Notebook: a VH/VL pair against Apoptosis inhibitor 5 from Striga asiatica

The target is Apoptosis inhibitor 5 from the parasitic plant Striga asiatica, possibly a single domain of it.

Target sequence: MAGSHASEAYLARLHASAFGKAVGSAQMIPKFFKHFPELSEQALDQHISLCEDEELGVLVQAIRGLPLFCKDTPEHLVKIVDILGQLLIAGDIVERDAVHKALTTLLRQDVKSKF

The binder is an antibody Fv, a VH paired with a VL, each numbered sequentially along its own chain.

Starting VH and VL: VH: QVQLVQSGAEVKKPGSSVKVSCKASGGSFRSYVYSWVRQAPGQGLEWMGGIMAVYGTANYAQKFQGRVTITADESTSTAYMELSSLRSEDTAVYYCARYKPLGPRARIRVWGKGTTVTVSS VL: QSVLTQPPSVSAAPGQKVTISCSGSSSYVNLAYLSWYQQLPGTAPKLLIYDRGFRASGIPDRFSGSKSGTSATLGITGLQTGDEADYYCGTLDRSRPYTLVFGGGTKLTVL

Backbone model:
């Protein structure tokens, strides 16, 4: 039952993430992702929506958080790399800089944990 | 705060063309799909076409194929829609709108205010 | 009929609740990524609800969205006269690049 209350709090955060708290949500969604596998699809979808945010601070924070979705759940790696690849090609200079940092983080994680 | 600033209202004669502009003010341009959606008086929203700004690749609704051209100019952060061979039924408000195409979604957070085009003899 | 089907109108009294449906069964439309737009008289559409029922910035919690099967629903509670508007559902049609599809719109009257 303790997991059910924490799961409800995380779900509430996903639903509130677009209401003026988006930078905080860009940090929290990936940080706690591994603890709520039943919400993984919703959490990932909402975080990707933050990568589309019009506010630059939200956007950059969201992009930099993408590697955390793969840290303990490697089944998302292909999806995350695909998103980073799209942003690397299509993004502006600030987005591409965030992608380069995210890719460095991802490679560091992948070498240590995935093999 | 990105705004999509559209060109002003136009009155056109049948058979002529109109070109509406849509400038992305205060933010990024290249990573978005720019869509054109029109609305005739008392009618619903009608998608006309869209362009991925960074690639310059456009796609059009079948109804407008051959009459509509959508372009994007990254240097001025401006998307354009040109509709030719105008008819009276082309009288409408023309909206530009944009979304970032990450995955299978399109949520339009930003709409232009619309450009009224009146086609009359 | 359009790929997304909405009732042409709904009405209710101030303070009441209404729901507006949006039905679509095409394999090229995923209702998990459907958005709802409000168009007040004389204005451009405004994003209300996106994806799995997430509210856009600044939208009060009396607006809600859900989906079940081939149908999505916009819910509005505590109706106000200022909610009188046209409401559209919209999403990608994945059969072609960059293609948006909208429902026909629903006129909400607050009586």
């Amino acid at each position: 039952m303790a997991g059910s209350h924490a799961s409800e709090a995380y779900l509430a955060r996903l639903h509130a993430s677009a209401f003026g708290k988006a930078v905080g949500s860009a940090q929290m969604i990936p940080k706690f992702f591994k603890h709520f596998p039943e919400l993984s699809e919703q959490a990932l979808d909402q975080h990707i929506s933050l990568c589309e945010d019009e506010e630059l601070g939200v956007l950059v924070q969201a992009i930099r958080g993408l590697p955390l979705f793969c840290k303990d759940t490697p089944e998302h790696l292909v999806k995350i790399v695909d998103i980073l690849g799209q942003l690397l090609i299509a993004g502006d200079i600030v987005e591409r800089d965030a992608v380069h940092k995210a890719l460095t983080t991802l490679l560091r994680q992948d070498v240590k944990s995935k093999f | 705060q990105v705004q999509l600033v559209q060109s002003g209202a136009e009155v056109k004669k049948p058979g002529s063309s109109v070109k509406v502009s849509c400038k992305a003010s205060g933010g990024s341009f290249r990573s978005y799909v720019y869509s054109w959606v029109r609305q005739a008086p008392g009618q619903g929203l009608e998608w006309m076409g869209g362009i991925m700004a960074v690639y310059g690749t456009a796609n059009y609704a079948q109804k407008f194929q051959g009459r509509v051209t959508i372009t994007a100019d990254e240097s001025t952060s401006t998307a354009y829609m040109e509709l030719s061979s105008l008819r009276s039924e082309d009288t409408a408000v023309y909206y530009c709108a944009r979304y970032k195409p990450l995955g299978p979604r399109a949520r339009i957070r930003v709409w232009g205010k619309g450009t009224t085009v009146t086609v009359s003899s | 009929q359009s790929v997304l089907t909405q009732p042409p109108s709904v009405s209710a009294a101030p303070g009441q609740k209404v729901t507006i449906s949006c039905s679509g069964s095409s394999s090229y439309v995923n209702l998990a990524y459907l958005s709802w737009y409000q168009q007040l008289p004389g204005t451009a559409p405004k994003l209300l609800i996106y994806d799995r029922g997430f509210r856009a910035s600044g939208i009060p919690d009396r607006f809600s969205g859900s989906k079940s099967g081939t149908s999505a629903t916009l819910g509005i509670t505590g109706l106000q006269t200022g909610d009188e508007a046209d409401y559209y559902c919209g999403t990608l049609d994945r059969s072609r690049p960059y293609t948006l599809v909208f429902g026909g719109g629903t006129k909400l009257t607050v009586l």

The site is mostly helical and rich in acid: target Glu41, Asp45, Glu52, Asp53, Glu54, Asp92 and Glu95 all lie in it. Between them are greasy patches around target Leu14, Ile48, Ile83, Leu87 and Ile89. Structures and outcomes here are all computed; nothing has been tested at the bench. Each variant is compared with the reference, the best design so far, which at first is the starting design.

The first variant carries two mutations, VH arginine 105 to glutamate and VL phenylalanine 54 to leucine. Arg105 forms salt bridges with target Asp45 and Glu52, while Phe54 rests on Leu14, His15 and Gln46. The model suggests that the pair leaves affinity about where it was, so the reference stays. Glu105 has no steady contact, and Leu54 sits against Asp45 and Gln46. VH Arg109 gains a salt bridge with Glu52, which may offset part of the loss.

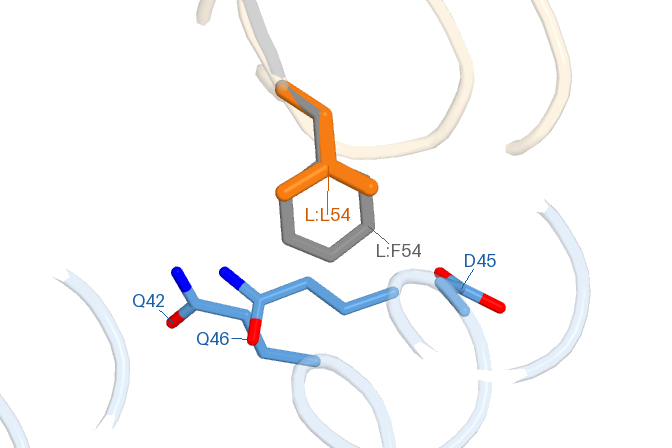
VL phenylalanine 54 to leucine near target Gln42, Asp45 and Gln46, with the old side chain gray, the new one orange and the target's residues blue. These views use one predicted model apiece and draw its polar contacts as dashes; only those that persist from model to model count as bonds in the text.

The next variant combines VH arginine 30 to asparagine with VL arginine 55 to leucine. Arg30 hydrogen-bonds to the backbone of target Ile89, Ala90 and Gly91, despite the like charge of nearby Arg96. Arg55 lies against Phe19. The double mutation is likely a large setback, and the reference stands. The model finds no dependable placement for either new side chain. Asparagine's shorter reach may cost the backbone contacts, but the two effects cannot be separated.

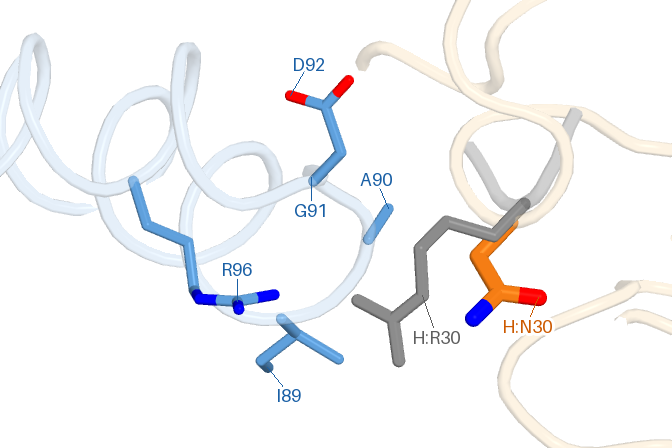
VH arginine 30 to asparagine, with target Ile89, Ala90, Gly91, Asp92 and Arg96.

Now VH serine 28 to glycine is paired with VL aspartate 51 to tyrosine. Ser28 hydrogen-bonds to target Asp92; Asp51 has no steady contact. Computationally, the binder carrying both binds far less favorably than the reference, which is kept. Neither new residue is placed reliably. Glycine has no side chain to replace serine's hydrogen bond, which may contribute.

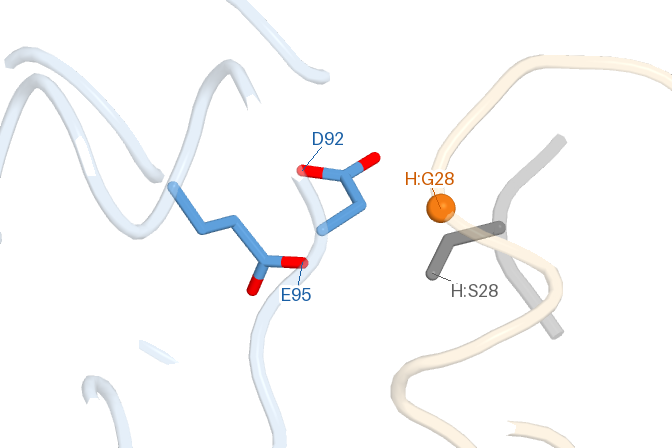
VH serine 28 to glycine, with target Asp92 and Glu95.

Two VH mutations follow: serine 31 to threonine and tyrosine 55 to phenylalanine. Ser31 lightly touches target Ala90, Gly91 and Glu95, and Tyr55 rests on Ile89. Threonine 31 with phenylalanine 55: a much worse binder, by prediction, and the reference is unchanged. The modelled pose is too uncertain to show new contacts. Both swaps are small, and the contacts do not explain so large a drop.

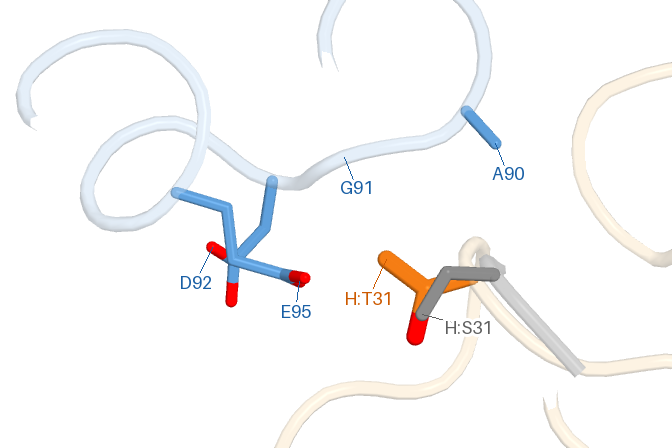
VH serine 31 to threonine, with target Ala90, Gly91, Asp92 and Glu95.

A single mutation comes next, VH alanine 58 to threonine. Ala58 has no steady contact with the target. On the matter of this mutation, predicted binding is essentially unaffected, and alanine stays in the reference. Thr58 makes no steady contact either, which fits a position away from the interface.

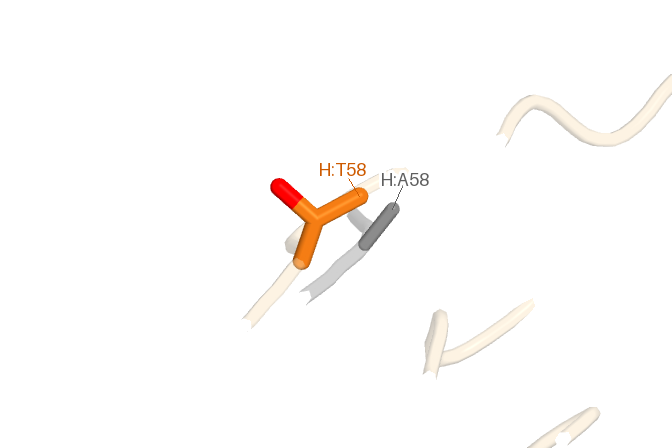
VH alanine 58 to threonine, with no target residue close enough to be drawn.

This variant changes VH arginine 98 to serine and arginine 109 to lysine. Arg98 forms a salt bridge with target Glu54, while Arg109 lightly touches Ser49, Glu52, Asp53 and Glu54. The model suggests that the pair leaves affinity lower than before; both arginines remain in the reference. Ser98 has no steady contact and Lys109 only grazes Glu52. Losing a positive charge opposite Glu54 is a plausible cause, though lysine 109 may share the blame.

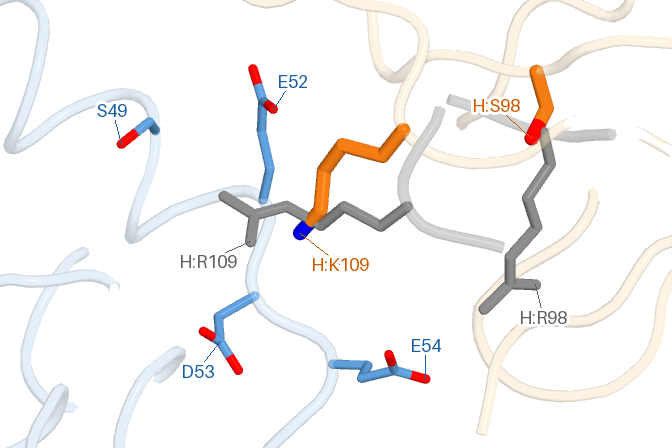
VH arginine 98 to serine and arginine 109 to lysine, with target Ser49, Glu52, Asp53 and Glu54.

VH arginine 30 to asparagine returns, now with VH leucine 102 to valine. Arg30 holds the target's 89 to 91 backbone as before, and Leu102 fills a patch formed by Ile48, Cys51, Glu52, Gln86 and Leu87. The combination is likely a severe setback, and the reference is retained. No trustworthy pose emerges for either residue. Valine is smaller than leucine and may fill the patch less well, but asparagine 30 is an equally possible cause.

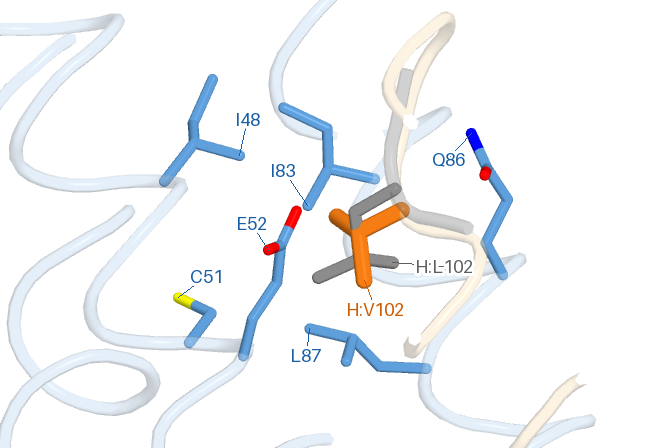
VH leucine 102 to valine, with target Ile48, Cys51, Glu52, Ile83, Gln86 and Leu87.

Two neighboring VL positions change together: phenylalanine 54 to valine and arginine 55 to lysine. Phe54 covers target Leu14, His15 and Gln46; Arg55 lies on Phe19. Computationally, the binder carrying both binds less favorably than the reference, which stays. Val54 keeps only Gln46, while Lys55 still reaches Phe19. The smaller valine probably covers less surface, though the trial does not isolate it.

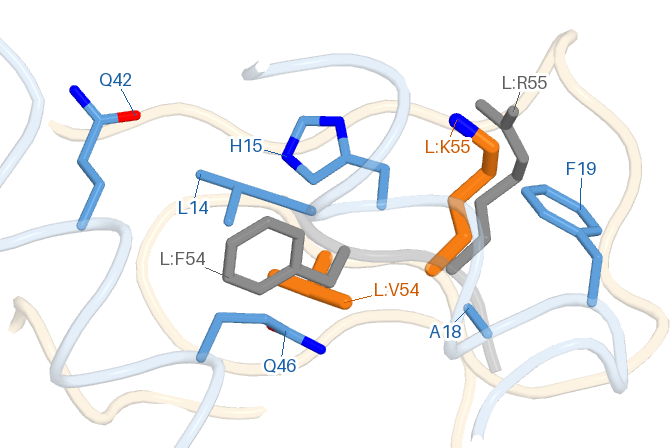
VL phenylalanine 54 to valine and arginine 55 to lysine, with target Leu14, His15, Ala18, Phe19, Gln42 and Gln46.

The next two mutations are in VH: serine 28 to arginine and arginine 107 to glutamine. Ser28 hydrogen-bonds to target Asp92, and Arg107 forms a salt bridge with Glu52 while resting on Ser49. Arginine 28 with glutamine 107: a better binder, by prediction, and both mutations enter the reference. Arg28 forms a salt bridge with Glu54 and lies against Asp92; Gln107 hydrogen-bonds to Ser49. A positive charge among acids probably helps at position 28, although the gain belongs to the pair.

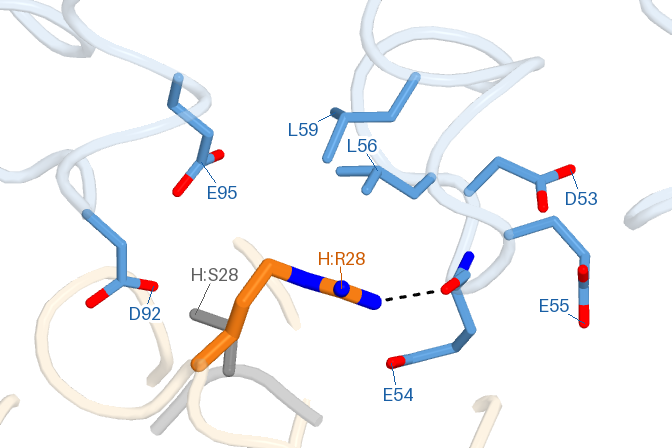
VH serine 28 to arginine, with target Asp53, Glu54, Glu55, Leu56, Leu59, Asp92 and Glu95.

From this new reference, VH glutamine 107 goes to asparagine and VL serine 57 to arginine. Gln107 hydrogen-bonds to target Ser49, and Ser57 to the backbone of Phe19. On the matter of this pair, predicted binding improves, and both mutations are carried forward. Asn107 only skims Glu52, whereas Arg57 forms a salt bridge with Asp53 and rests on Phe19. The new charge pairing is the likelier source of the gain, but that is an inference.

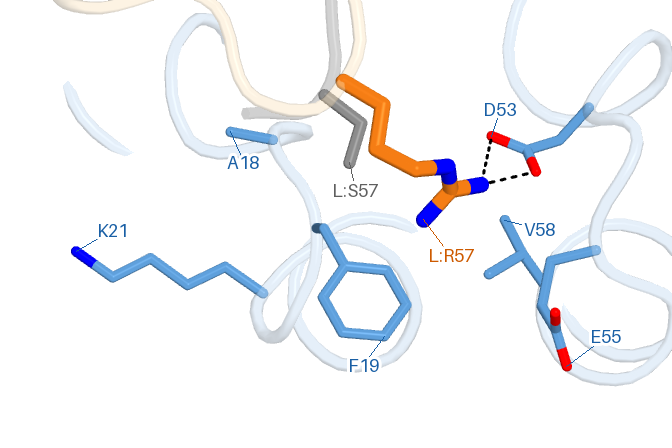
VL serine 57 to arginine, with target Ala18, Phe19, Lys21, Asp53, Glu55 and Val58.

Larger aromatic residues come next: VH leucine 102 to phenylalanine and VL arginine 55 to tyrosine. Leu102 sits against target Cys51, Glu52, Gln86 and Leu87, and Arg55 has slight contact with His15 and Ser17. The model suggests that the two leave affinity about where it was, so neither is adopted. Phe102 also reaches Ile48 and Ile83, and Tyr55 rests on His15 and Phe19. The added contacts bring no predicted gain, for reasons they do not reveal.

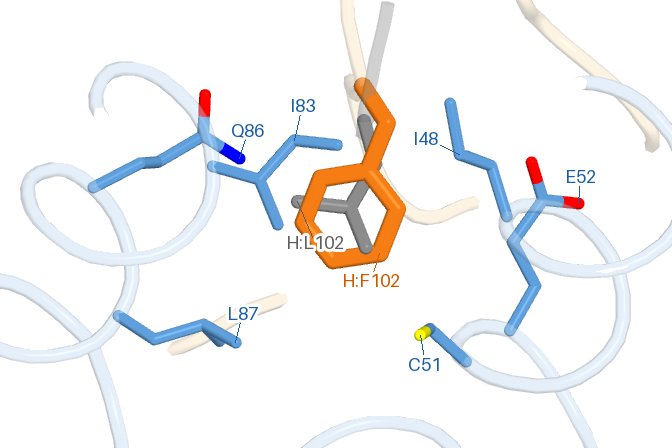
VH leucine 102 to phenylalanine, with target Ile48, Cys51, Glu52, Ile83, Gln86 and Leu87.

Here VH arginine 98 goes to threonine and glycine 103 to alanine. Arg98 has its salt bridge with target Glu54; Gly103 just touches Gln86. The pair is likely a large setback, and the reference keeps arginine and glycine. Thr98 has no steady contact, while the backbone of Ala103 hydrogen-bonds to Gln86. VH Arg105 also loses its salt bridge with Glu52. Lost charge pairing probably matters, but alanine's share is unknown.

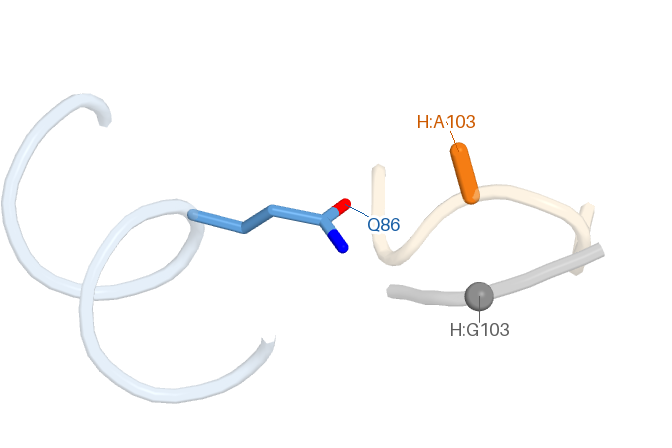
VH glycine 103 to alanine, with target Gln86.

This variant tests VH arginine 28 to lysine with VL arginine 57 to leucine. Arg28 hydrogen-bonds to the backbone of target Glu54 and lies against Asp92, and Arg57 pairs with Asp53. Computationally, the binder carrying both binds far less favorably than the reference, which is unchanged. Lys28 forms a salt bridge with Asp92 but loses Glu54, and Leu57 only brushes Phe19. Uncharged leucine cannot pair with Asp53, a likely part of the loss.

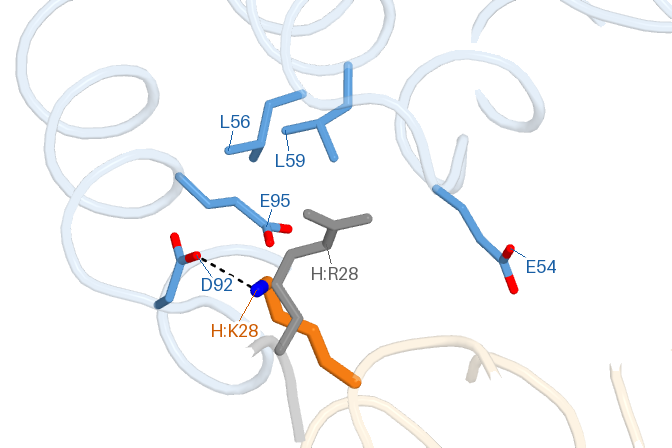
VH arginine 28 to lysine, with target Glu54, Leu56, Leu59, Asp92 and Glu95.

VH glycine 103 is revisited alone, this time to leucine. In the reference it makes only slight contact with target Gln86. Leucine 103: a better binder, by prediction, and it joins the reference. Leu103 rests on Ile48, and neighboring Leu102 now does too, while Arg105 gives up its salt bridge with Asp45. Added greasy surface against isoleucine is the probable reason.

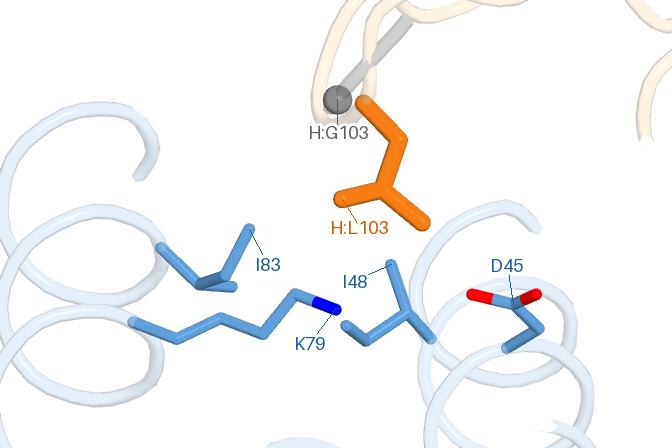
VH glycine 103 to leucine, with target Asp45, Ile48, Lys79 and Ile83.

Next, VH tyrosine 55 to histidine is joined by VL tyrosine 50 to asparagine. Tyr55 rests on target Ile89; Tyr50 hydrogen-bonds to Gln46 and Ser49 and lies against Ser49. On the matter of this pair, predicted binding suffers, and both tyrosines stay. His55 has no steady contact, and Asn50 keeps only the hydrogen bond to Ser49. Either loss could contribute.

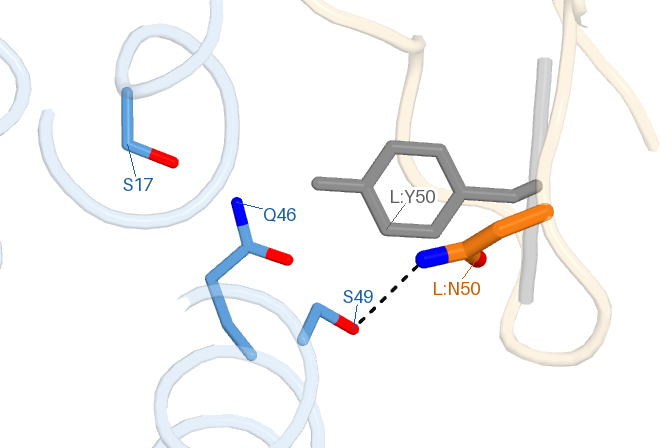
VL tyrosine 50 to asparagine in the paired variant, with target Ser17, Gln46 and Ser49.

VL tyrosine 50 to asparagine is then tried by itself, from the same tyrosine contacts with target Gln46 and Ser49. The model suggests that this single mutation leaves affinity lower than before, so the reference keeps tyrosine. Asn50 again holds only Ser49. The smaller, non-aromatic side chain probably gives up useful surface, and this change alone is enough for a predicted loss.

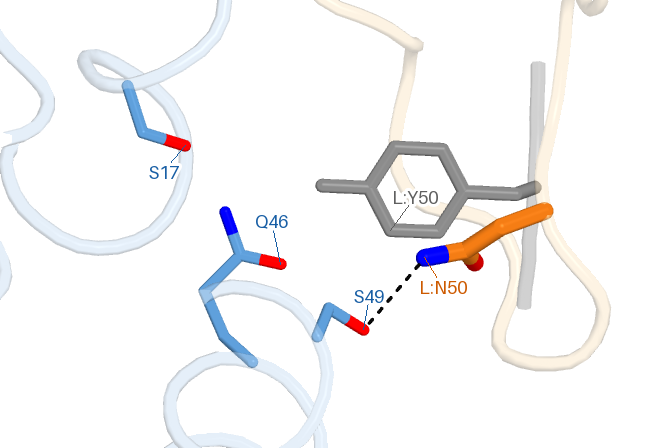
VL tyrosine 50 to asparagine as a single mutation, with target Ser17, Gln46 and Ser49.

Another pair changes VH lysine 100 to arginine and VL arginine 57 to serine. Lys100 hydrogen-bonds to the backbone of target Cys51 and forms a salt bridge with Glu95; Arg57 pairs with Asp53. The two together are likely a large setback, and the reference stands. Arg100 keeps Glu95 but loses the Cys51 bond, and Ser57 merely grazes Ala18. Serine removes the charge facing Asp53, a plausible contributor alongside the change at 100.

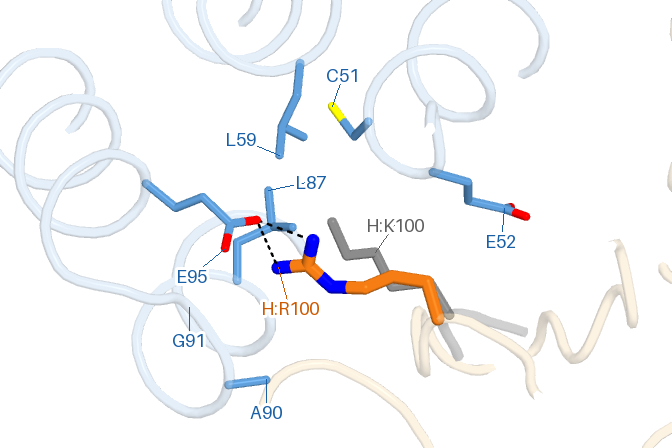
VH lysine 100 to arginine, with target Cys51, Glu52, Leu59, Leu87, Ala90, Gly91 and Glu95.

The best design is therefore the reference with VH Arg28, Leu103 and Asn107 and VL Arg57. It is predicted to bind far better than the starting design, through a confidently modelled interface.

Final VH and VL: VH: QVQLVQSGAEVKKPGSSVKVSCKASGGRFRSYVYSWVRQAPGQGLEWMGGIMAVYGTANYAQKFQGRVTITADESTSTAYMELSSLRSEDTAVYYCARYKPLLPRANIRVWGKGTTVTVSS VL: QSVLTQPPSVSAAPGQKVTISCSGSSSYVNLAYLSWYQQLPGTAPKLLIYDRGFRARGIPDRFSGSKSGTSATLGITGLQTGDEADYYCGTLDRSRPYTLVFGGGTKLTVL

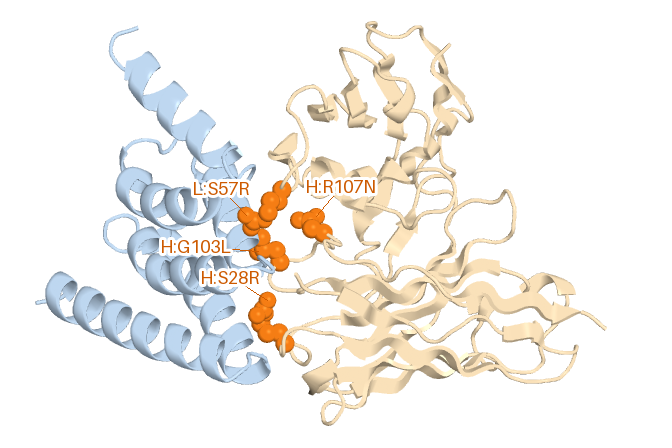
The whole final complex, with the target pale blue, the binder pale orange and the side chains that differ from the start as orange spheres.

What this target wants, as far as the predictions favor anything, is positive charge facing its acids and well-sized greasy or aromatic side chains between them. Arginine is favored at VH 28, near target Glu54 and Asp92, and at VL 57, opposite Asp53; glycine or lysine at the first and leucine or serine at the second all appear in losing pairs. VH Arg98 faces Glu54, and both pairs that replace it with a small polar residue lose. VH Arg30 and Lys100 also look worth keeping, though their replacements were never tested alone.

Leucine at VH 103, against Ile48, and tyrosine at VL 50, by Gln46 and Ser49, have the clearest support, from single mutations. VH 102 suits leucine, and phenylalanine seems tolerated; valine appears only in a losing pair. At VL 54, phenylalanine is the safer choice over valine, while leucine comes through in a neutral pair. Not every charge is essential: VH 107 accepts glutamine or asparagine within improving pairs, and glutamate at VH 105 sits in a neutral one. The predictions advise against trimming side chains that fill the greasy patches or removing positive charge beside Asp53 and Glu54.